Side chains at the interface of a minibinder and a PARP-type domain

The target was a PARP-type domain-containing protein from Bacteroidota, possibly a single domain of a larger chain. Its binding site consisted mostly of loops, including the amino terminus, with some strand residues alongside.

Target sequence: MMPPICCICDEDFEPGKGGLIYFVEDEEDKIANQRLRQPGFVGHPPNAFWFCAKHYTKAKKISHLTKHEAFSILKQK

Starting binder, a helical minibinder of 92 residues: SKSEKAAFKRFLRGMKRKVEELGMDPDLVDRLEKAIEEEDYEEAAEIASKLLKQFIAKREELAKEGKLDDETREKILNIIQWLDAWKYYEPQ

Co-folded model of the target and the binder:
């Protein structure tokens, strides 16, 4: 399971200081998430990522993209 | 890893403080932390499911009583997000 660490700046945070964003599933994500619908699975959805308060707002605005597309934008410069 | 374990501990301490503040069962948070440390992910998922249901019910209760301030709402939201994203994978 993925800890609440911002995937842009690697800062951990307390509850209330960030958020989780689900990007649009690509084909690999769809397969993995089908497995999560079965009882007894433990893990983190592969299209879900934690962001601290600083990075959350921009990530939310592009949550209509897949993870690869979104990170191409978020990690520019 | 060490940084991942530290992040879990920080989040769980924040969760436990909120649980105590809201009159919920802090022992469930301790059991969740132990299950994660022991890599007993089936047990961790069971406990997370129990906590998830309790936080959803408590949020509704507080909202009906007019006691759900913005800070508590945001903390509960992040806690619910984390608990709901917690799933059990069968080992490959």
């Amino acid at each position: 399971m993925m800890p609440p660490i911002c995937c842009i700046c690697d800062e951990d945070f307390e509850p209330g200081k960030g958020g989780l964003i689900y990007f649009v599933e690509d084909e690999e994500d769809k397969i993995a998430n089908q497995r999560l619908r079965q009882p007894g699975f433990v893990g983190h959805p592969p299209n879900a990522f934690w962001f601290c308060a600083k990075h959350y707002t921009k990530a939310k605005k592009i949550s209509h993209l897949t993870k690869h597309e979104a990170f191409s934008i978020l990690k520019q410069k | 890893s060490k940084s991942e374990k530290a992040a879990f501990k920080r989040f769980l301490r924040g969760m436990k403080r909120k649980v105590e503040e809201l009159g919920m069962d802090p022992d469930l948070v301790d059991r969740l932390e132990k299950a994660i440390e022991e890599e007993d992910y089936e047990e961790a998922a069971e406990i997370a499911s129990k906590l998830l249901k309790q936080f959803i019910a408590k949020r509704e209760e507080l909202a009906k009583e007019g006691k759900l301030d913005d800070e508590t709402r945001e903390k509960i939201l992040n806690i619910i997000q984390w608990l709901d994203a917690w799933k059990y994978y069968e080992p490959q």

All structures were computed, and every judgement of binding came from prediction rather than measurement. Each mutant was compared with its parent, the best design up to that point. Substituted positions belong to the binder, and the residues they touch belong to the target. The starting binder met the target through helices 1 and 4.

The first mutant changed glutamate 74 to glutamine in helix 4, where the glutamate grazed target Gly16. Predicted recognition of the target was better, and this mutant became the parent. Gln74 packed on Gly16, perhaps because a neutral amide lies against backbone more easily than a charged carboxylate.

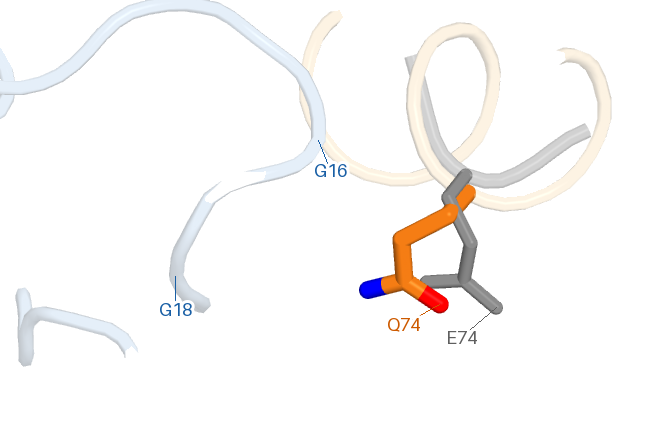
Glutamate 74 to glutamine near target Gly16 and Gly18, with the old side chain gray, the new one orange and target residues blue. Dashes in these pictures mark polar contacts in a single prediction; the text follows the consensus of the predictions, so the two can differ.

Next, in helix 4, asparagine 78 went to threonine, tryptophan 82 to phenylalanine and tryptophan 86 to glutamine. Asn78 had packed on target Pro15 and Gly16 and hydrogen-bonded to the backbone from Gly16 to Gly18. Trp82 had touched Met1, Pro4 and Trp50 and bonded to the Met2 backbone, while Trp86 had touched Met1 and Val42. The mutant was predicted to be strongly affinity-enhancing and became the parent.

Thr78 kept the packing and the Gly16 bond, Phe82 stayed on Pro4 and Trp50, and Gln86 touched Met1 and Met2, taking over the backbone bond. Binder Ile36 and Tyr41 now reached target Met1, and binder Arg10 gained a salt bridge to Glu14, although Gln74 lost its packing. Removing the bulky tryptophans may have let the target's amino terminus settle deeper, but no substitution was tested alone.

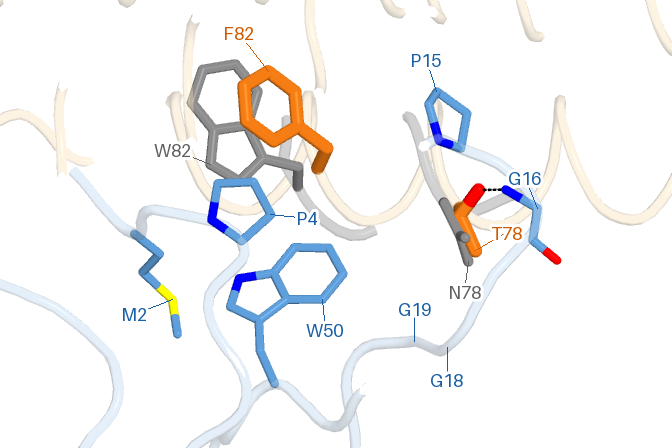
Asparagine 78 to threonine and tryptophan 82 to phenylalanine, with target Met2, Pro4, Pro15, Gly16 and Trp50.

In helix 3, tyrosine 41 was changed to phenylalanine, glutamate 42 to leucine and alanine 44 to glycine. Tyr41 and Ala44 had packed on target Met1, and Glu42 had no lasting contact. Together these severely compromised predicted affinity. No reliable complex emerged. Glycine may have loosened the helix and removed support for Met1.

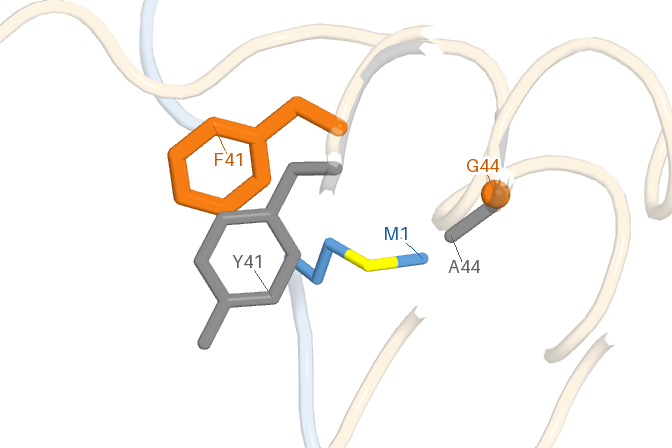
Tyrosine 41 to phenylalanine and alanine 44 to glycine near target Met1, overlaid on the parent's pose.

Tyrosine 41 to phenylalanine was then combined with proline 26 to threonine in helix 2 and glutamate 90 to isoleucine in the tail. Pro26 had no steady contact, and Glu90 only brushed Met1. With these introduced, modelled binding was greatly weakened. The binder's placement was uncertain. The tyrosine hydroxyl may have mattered, since this mutant and the previous one both lacked it, but its loss was never isolated.

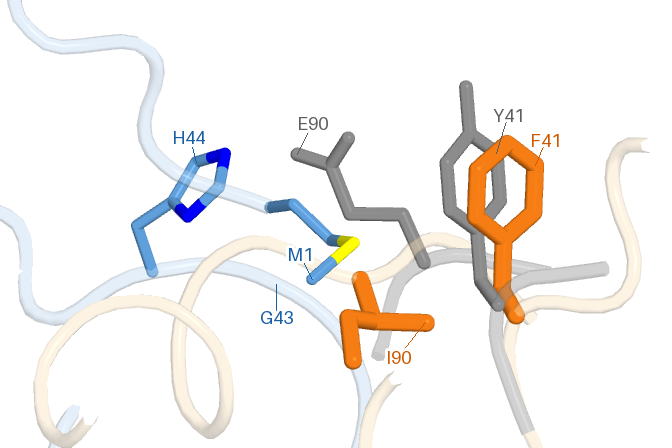
Glutamate 90 to isoleucine and tyrosine 41 to phenylalanine, overlaid on the parent's pose beside target Met1, Gly43 and His44.

Glutamine 81 to valine altered a helix 4 residue that packed on target Leu20 and hydrogen-bonded to its backbone. The model suggested much lower affinity. Valine touched Leu20 and Trp50 but could not form the bond, and binder Arg10 lost its bridge to Glu14. Extra hydrophobic contact apparently did not repay the lost polar pairing.

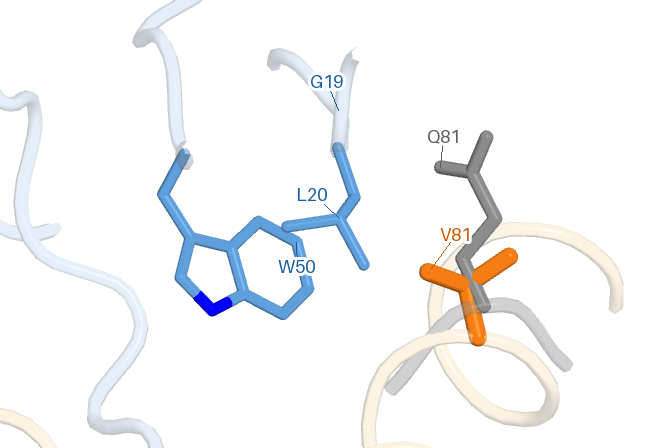
Glutamine 81 to valine, with target Gly19, Leu20 and Trp50.

Another mutant changed phenylalanine 11 to isoleucine, lysine 75 to tyrosine and glutamine 86 to valine. Phe11, in helix 1, had packed on target Pro4, Glu14 and Pro15, Lys75 on Pro15 and Gly16, and Gln86 had held the Met2 backbone. According to the model, binding decreased sharply. No convincing arrangement was found. Aromatic rings pack well on proline and valine's side chain cannot hydrogen-bond, so either loss could have contributed.

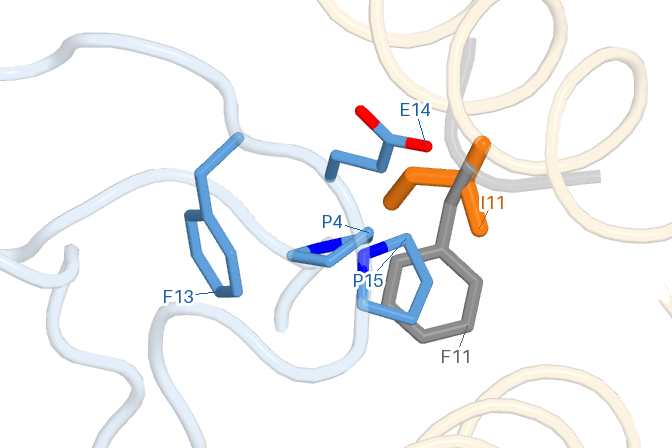
Phenylalanine 11 to isoleucine, with target Pro4, Phe13, Glu14 and Pro15.

In helix 1, glutamate 4 went to aspartate, alanine 6 to glycine and phenylalanine 8 to asparagine. Glu4 had rested on target Pro3, Ala6 had no regular partner, and Phe8 had covered Met1 through Pro4. Predicted recognition was far poorer. The complex was poorly defined, plausibly because a small polar residue faced a hydrophobic stretch and all the replacements favor helix less.

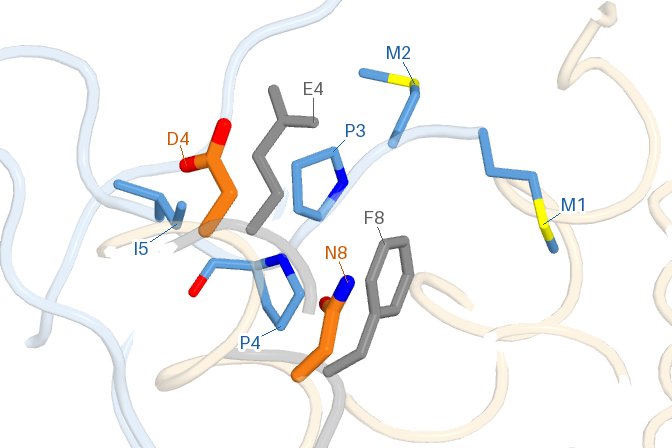
Phenylalanine 8 to asparagine and glutamate 4 to aspartate, overlaid on the parent's pose along target Met1 to Ile5.

Glutamate 4 to asparagine, made alone, also shortened the side chain lying on target Pro3. It was predicted to be strongly affinity-lowering. The model gave no dependable placement, and that peripheral contact hardly explained so large an effect.

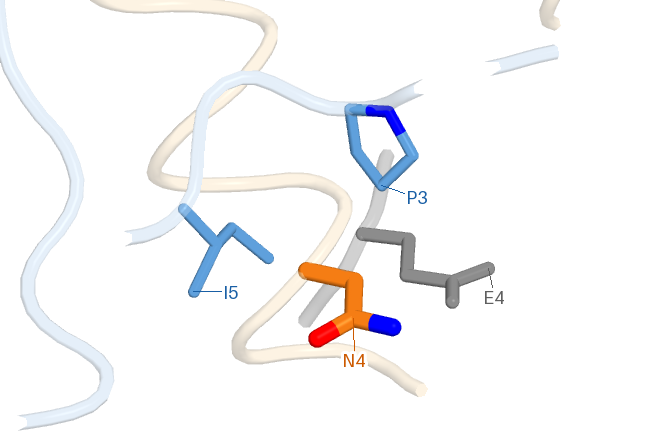
Glutamate 4 to asparagine, overlaid on the parent's pose near target Pro3 and Ile5.

Phenylalanine 11 to methionine came with aspartate 84 to glutamate and alanine 85 to proline. Phe11 had lain against the target's prolines, while in helix 4 Asp84 had skimmed Tyr22 and Ala85 had packed on Met2. The combination badly compromised computed affinity. No credible complex formed. Proline probably disturbed the helix, and losing the ring may have added to the cost.

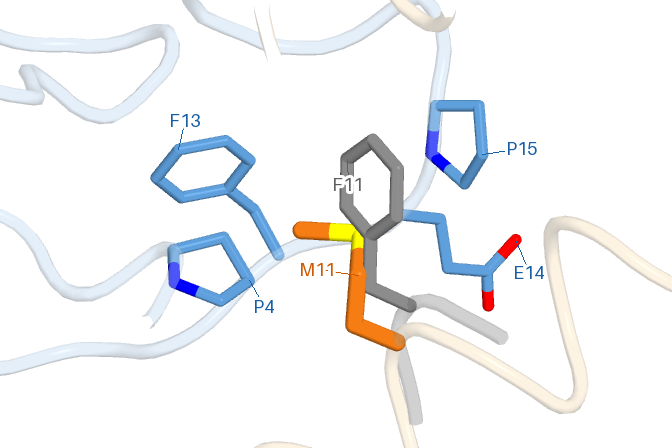
Phenylalanine 11 to methionine, overlaid on the parent's pose with target Pro4, Glu14 and Pro15.

Alanine 85 to isoleucine enlarged the side chain against target Met2. When it was introduced, predicted binding was much weakened. With no trustworthy structure, the contacts offered no explanation.

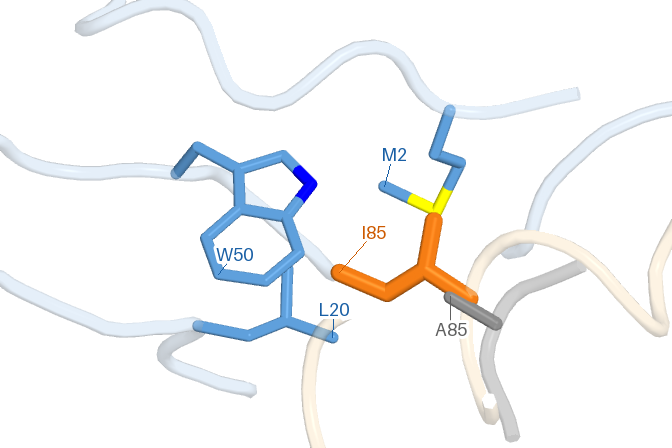
Alanine 85 to isoleucine, overlaid on the parent's pose with target Met2, Leu20 and Trp50.

Isoleucine 79 to methionine changed a helix 4 residue packed on target Pro15. The model suggested far lower affinity. It could not position the binder with confidence. A compact, branched side chain may have supported the proline better than a flexible one.

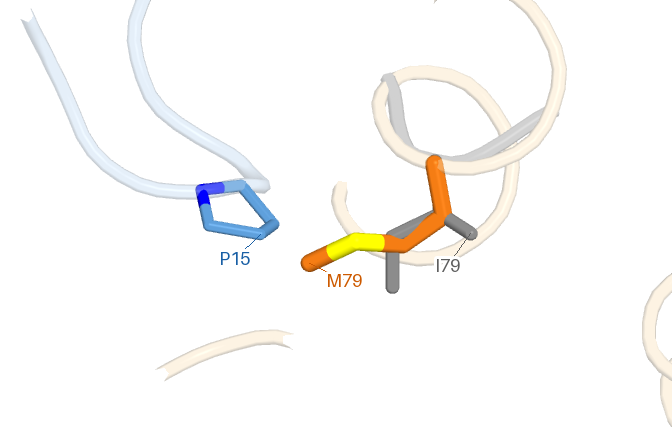
Isoleucine 79 to methionine, overlaid on the parent's pose beside target Pro15.

Serine 3 to phenylalanine was joined by arginine 10 to methionine and proline 91 to phenylalanine. In helix 1, Ser3 had grazed target Ile5 and Arg10 had formed salt bridges with Asp12 and Glu14, while Pro91 in the tail had no steady contact. Modelled binding decreased greatly. The pose was unresolved, possibly because methionine could not pair with the acidic loop.

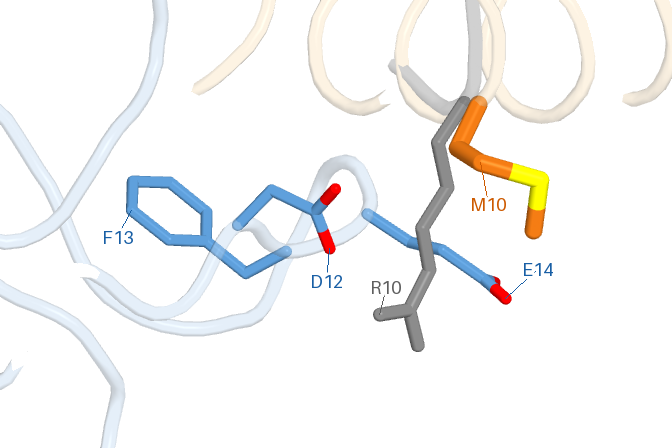
Arginine 10 to methionine, overlaid on the parent's pose with target Asp12, Phe13 and Glu14.

Phenylalanine 8 to alanine, phenylalanine 11 to valine and threonine 78 to serine trimmed side chains that had covered target Met1 through Pro4 and Glu14 through Gly16. Predicted recognition was much poorer. No clear binding mode remained, probably because so much nonpolar packing was removed at once.

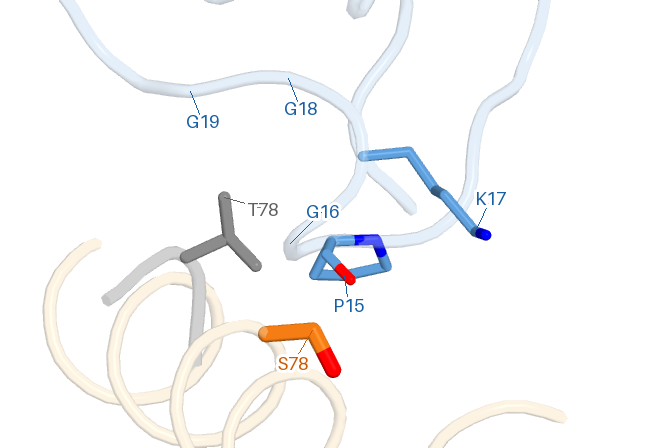
Threonine 78 to serine, with target Pro15 through Gly19.

Alanine 6 was then changed to methionine, glutamate 90 to histidine and proline 91 to leucine. Only Glu90 had touched the target, lightly, at Met1. This mutant was predicted to be markedly affinity-lowering. Its placement was unreliable, a result those sparse contacts did not explain.

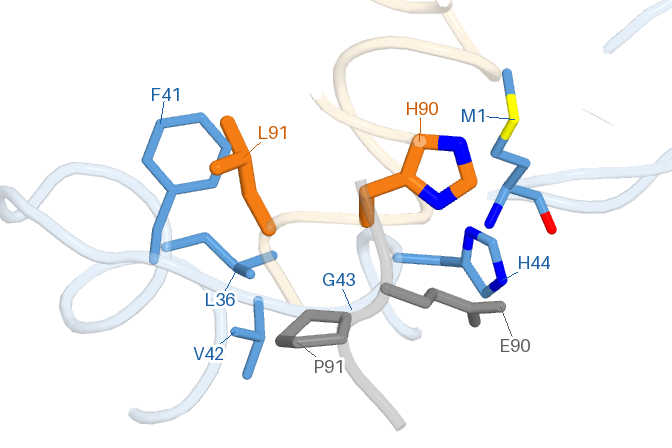
Glutamate 90 to histidine and proline 91 to leucine, overlaid on the parent's pose near target Met1 and Phe41 to His44.

Alanine 85 to isoleucine returned alongside serine 3 to lysine and, in helix 3, glutamate 46 to arginine. Ala85 had touched target Met2, Ser3 had brushed Ile5, and Glu46 had no stable partner. The combination boosted predicted affinity and became the parent.

Lys3 packed on target Ile5 and Asp10 and hydrogen-bonded to the Asp10 backbone. Ile85 reached Met2, Leu20, Tyr22, His44 and Pro45, and binder Tyr89 gained a hydrogen bond to His44. Arg46 made no lasting contact. Since isoleucine alone had fared badly, its broader packing seemed to depend on one or both companions, whose positive charge may have suited the target's acidic loop.

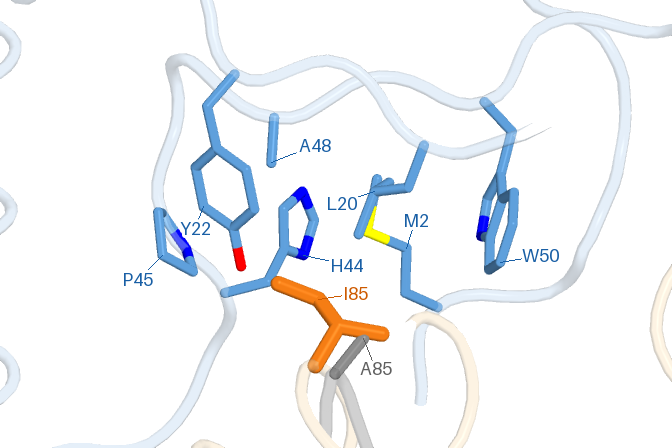
Alanine 85 to isoleucine, with target Met2, Leu20, Tyr22, His44 and Pro45.

The next mutant changed alanine 7 to valine, phenylalanine 11 to leucine and lysine 75 to glutamate. Ala7 had sat on target Ile5 and Asp12, Phe11 on Pro4, Glu14 and Pro15, and Lys75 on Pro15 and Gly16. With these in place, computed binding was greatly weakened. No firm pose emerged. Crowding at position 7, loss of the ring and a negative charge near Glu14 were all possible causes.

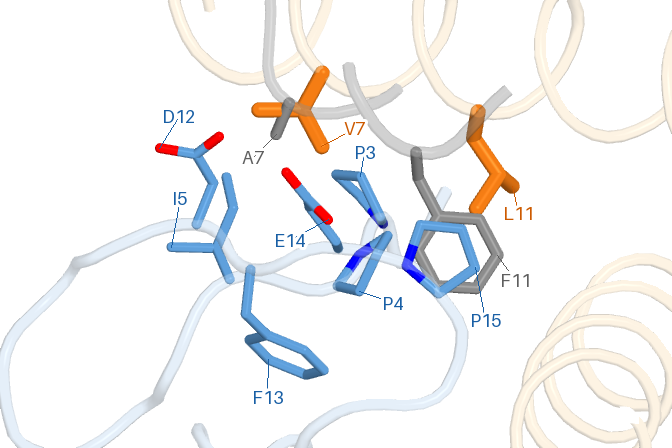
Alanine 7 to valine and phenylalanine 11 to leucine, with target Pro4, Ile5, Asp12, Glu14 and Pro15.

Glutamate 4 to asparagine was also combined with glutamine 74 to alanine and glutamate 90 to isoleucine. Glu4 had packed on target Pro3, while Gln74 grazed Gly16 and Glu90 grazed Val42. The model suggested that affinity stayed about where it was, and the parent was retained. The replacements made the same contacts. Asparagine's earlier cost therefore seemed to depend on the surrounding sequence.

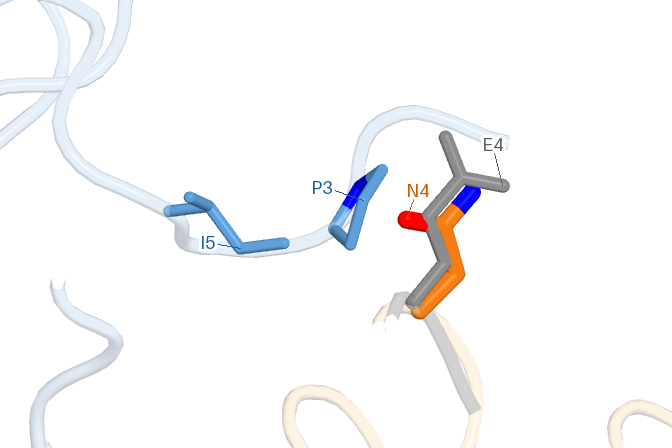
Glutamate 4 to asparagine, with target Pro3 and Ile5.

The best design carried Lys3, Arg46, Gln74, Thr78, Phe82, Ile85 and Gln86. It had a confidently modelled interface and was predicted to bind far better than the starting binder.

Final binder: SKKEKAAFKRFLRGMKRKVEELGMDPDLVDRLEKAIEEEDYEEAARIASKLLKQFIAKREELAKEGKLDDETRQKILTIIQFLDIQKYYEPQ

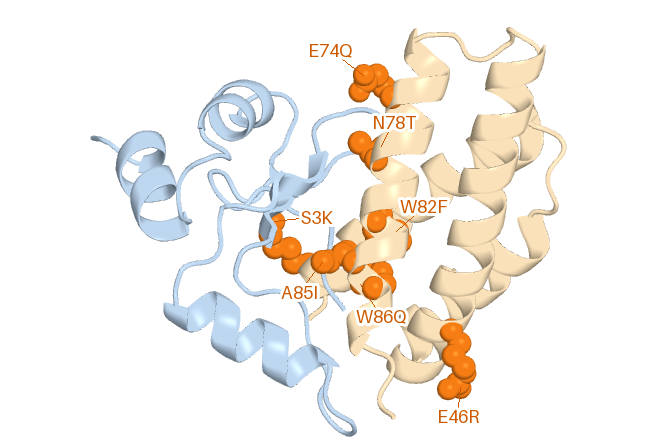
The final complex, with the target pale blue, the binder pale orange and side chains that differ from the start as orange spheres.

The predictions favored nonpolar cover for the target's amino terminus and prolines, supplied by binder Phe8, Phe11, Ile79 and Phe82, with Ile36, Tyr41 and Ala44 around target Met1. They favored side chains that hydrogen-bond to exposed target backbone: Thr78 to Gly16, Gln81 to Leu20 and Gln86 to Met2. Basic residues suited the acidic loop, with binder Arg10 at Asp12 and Glu14 and Lys3 at Asp10. Binder Ile85 was favored only together with Lys3 and Arg46, and packed beside target His44, which binder Tyr89 also held.

The clearest changes to avoid were valine at binder position 81 and methionine at 79, each unfavorable alone. Mutants that replaced Phe8, Phe11, Arg10 or Tyr41, or put glycine or proline into a helix, were also disfavored, although those substitutions always came in combination.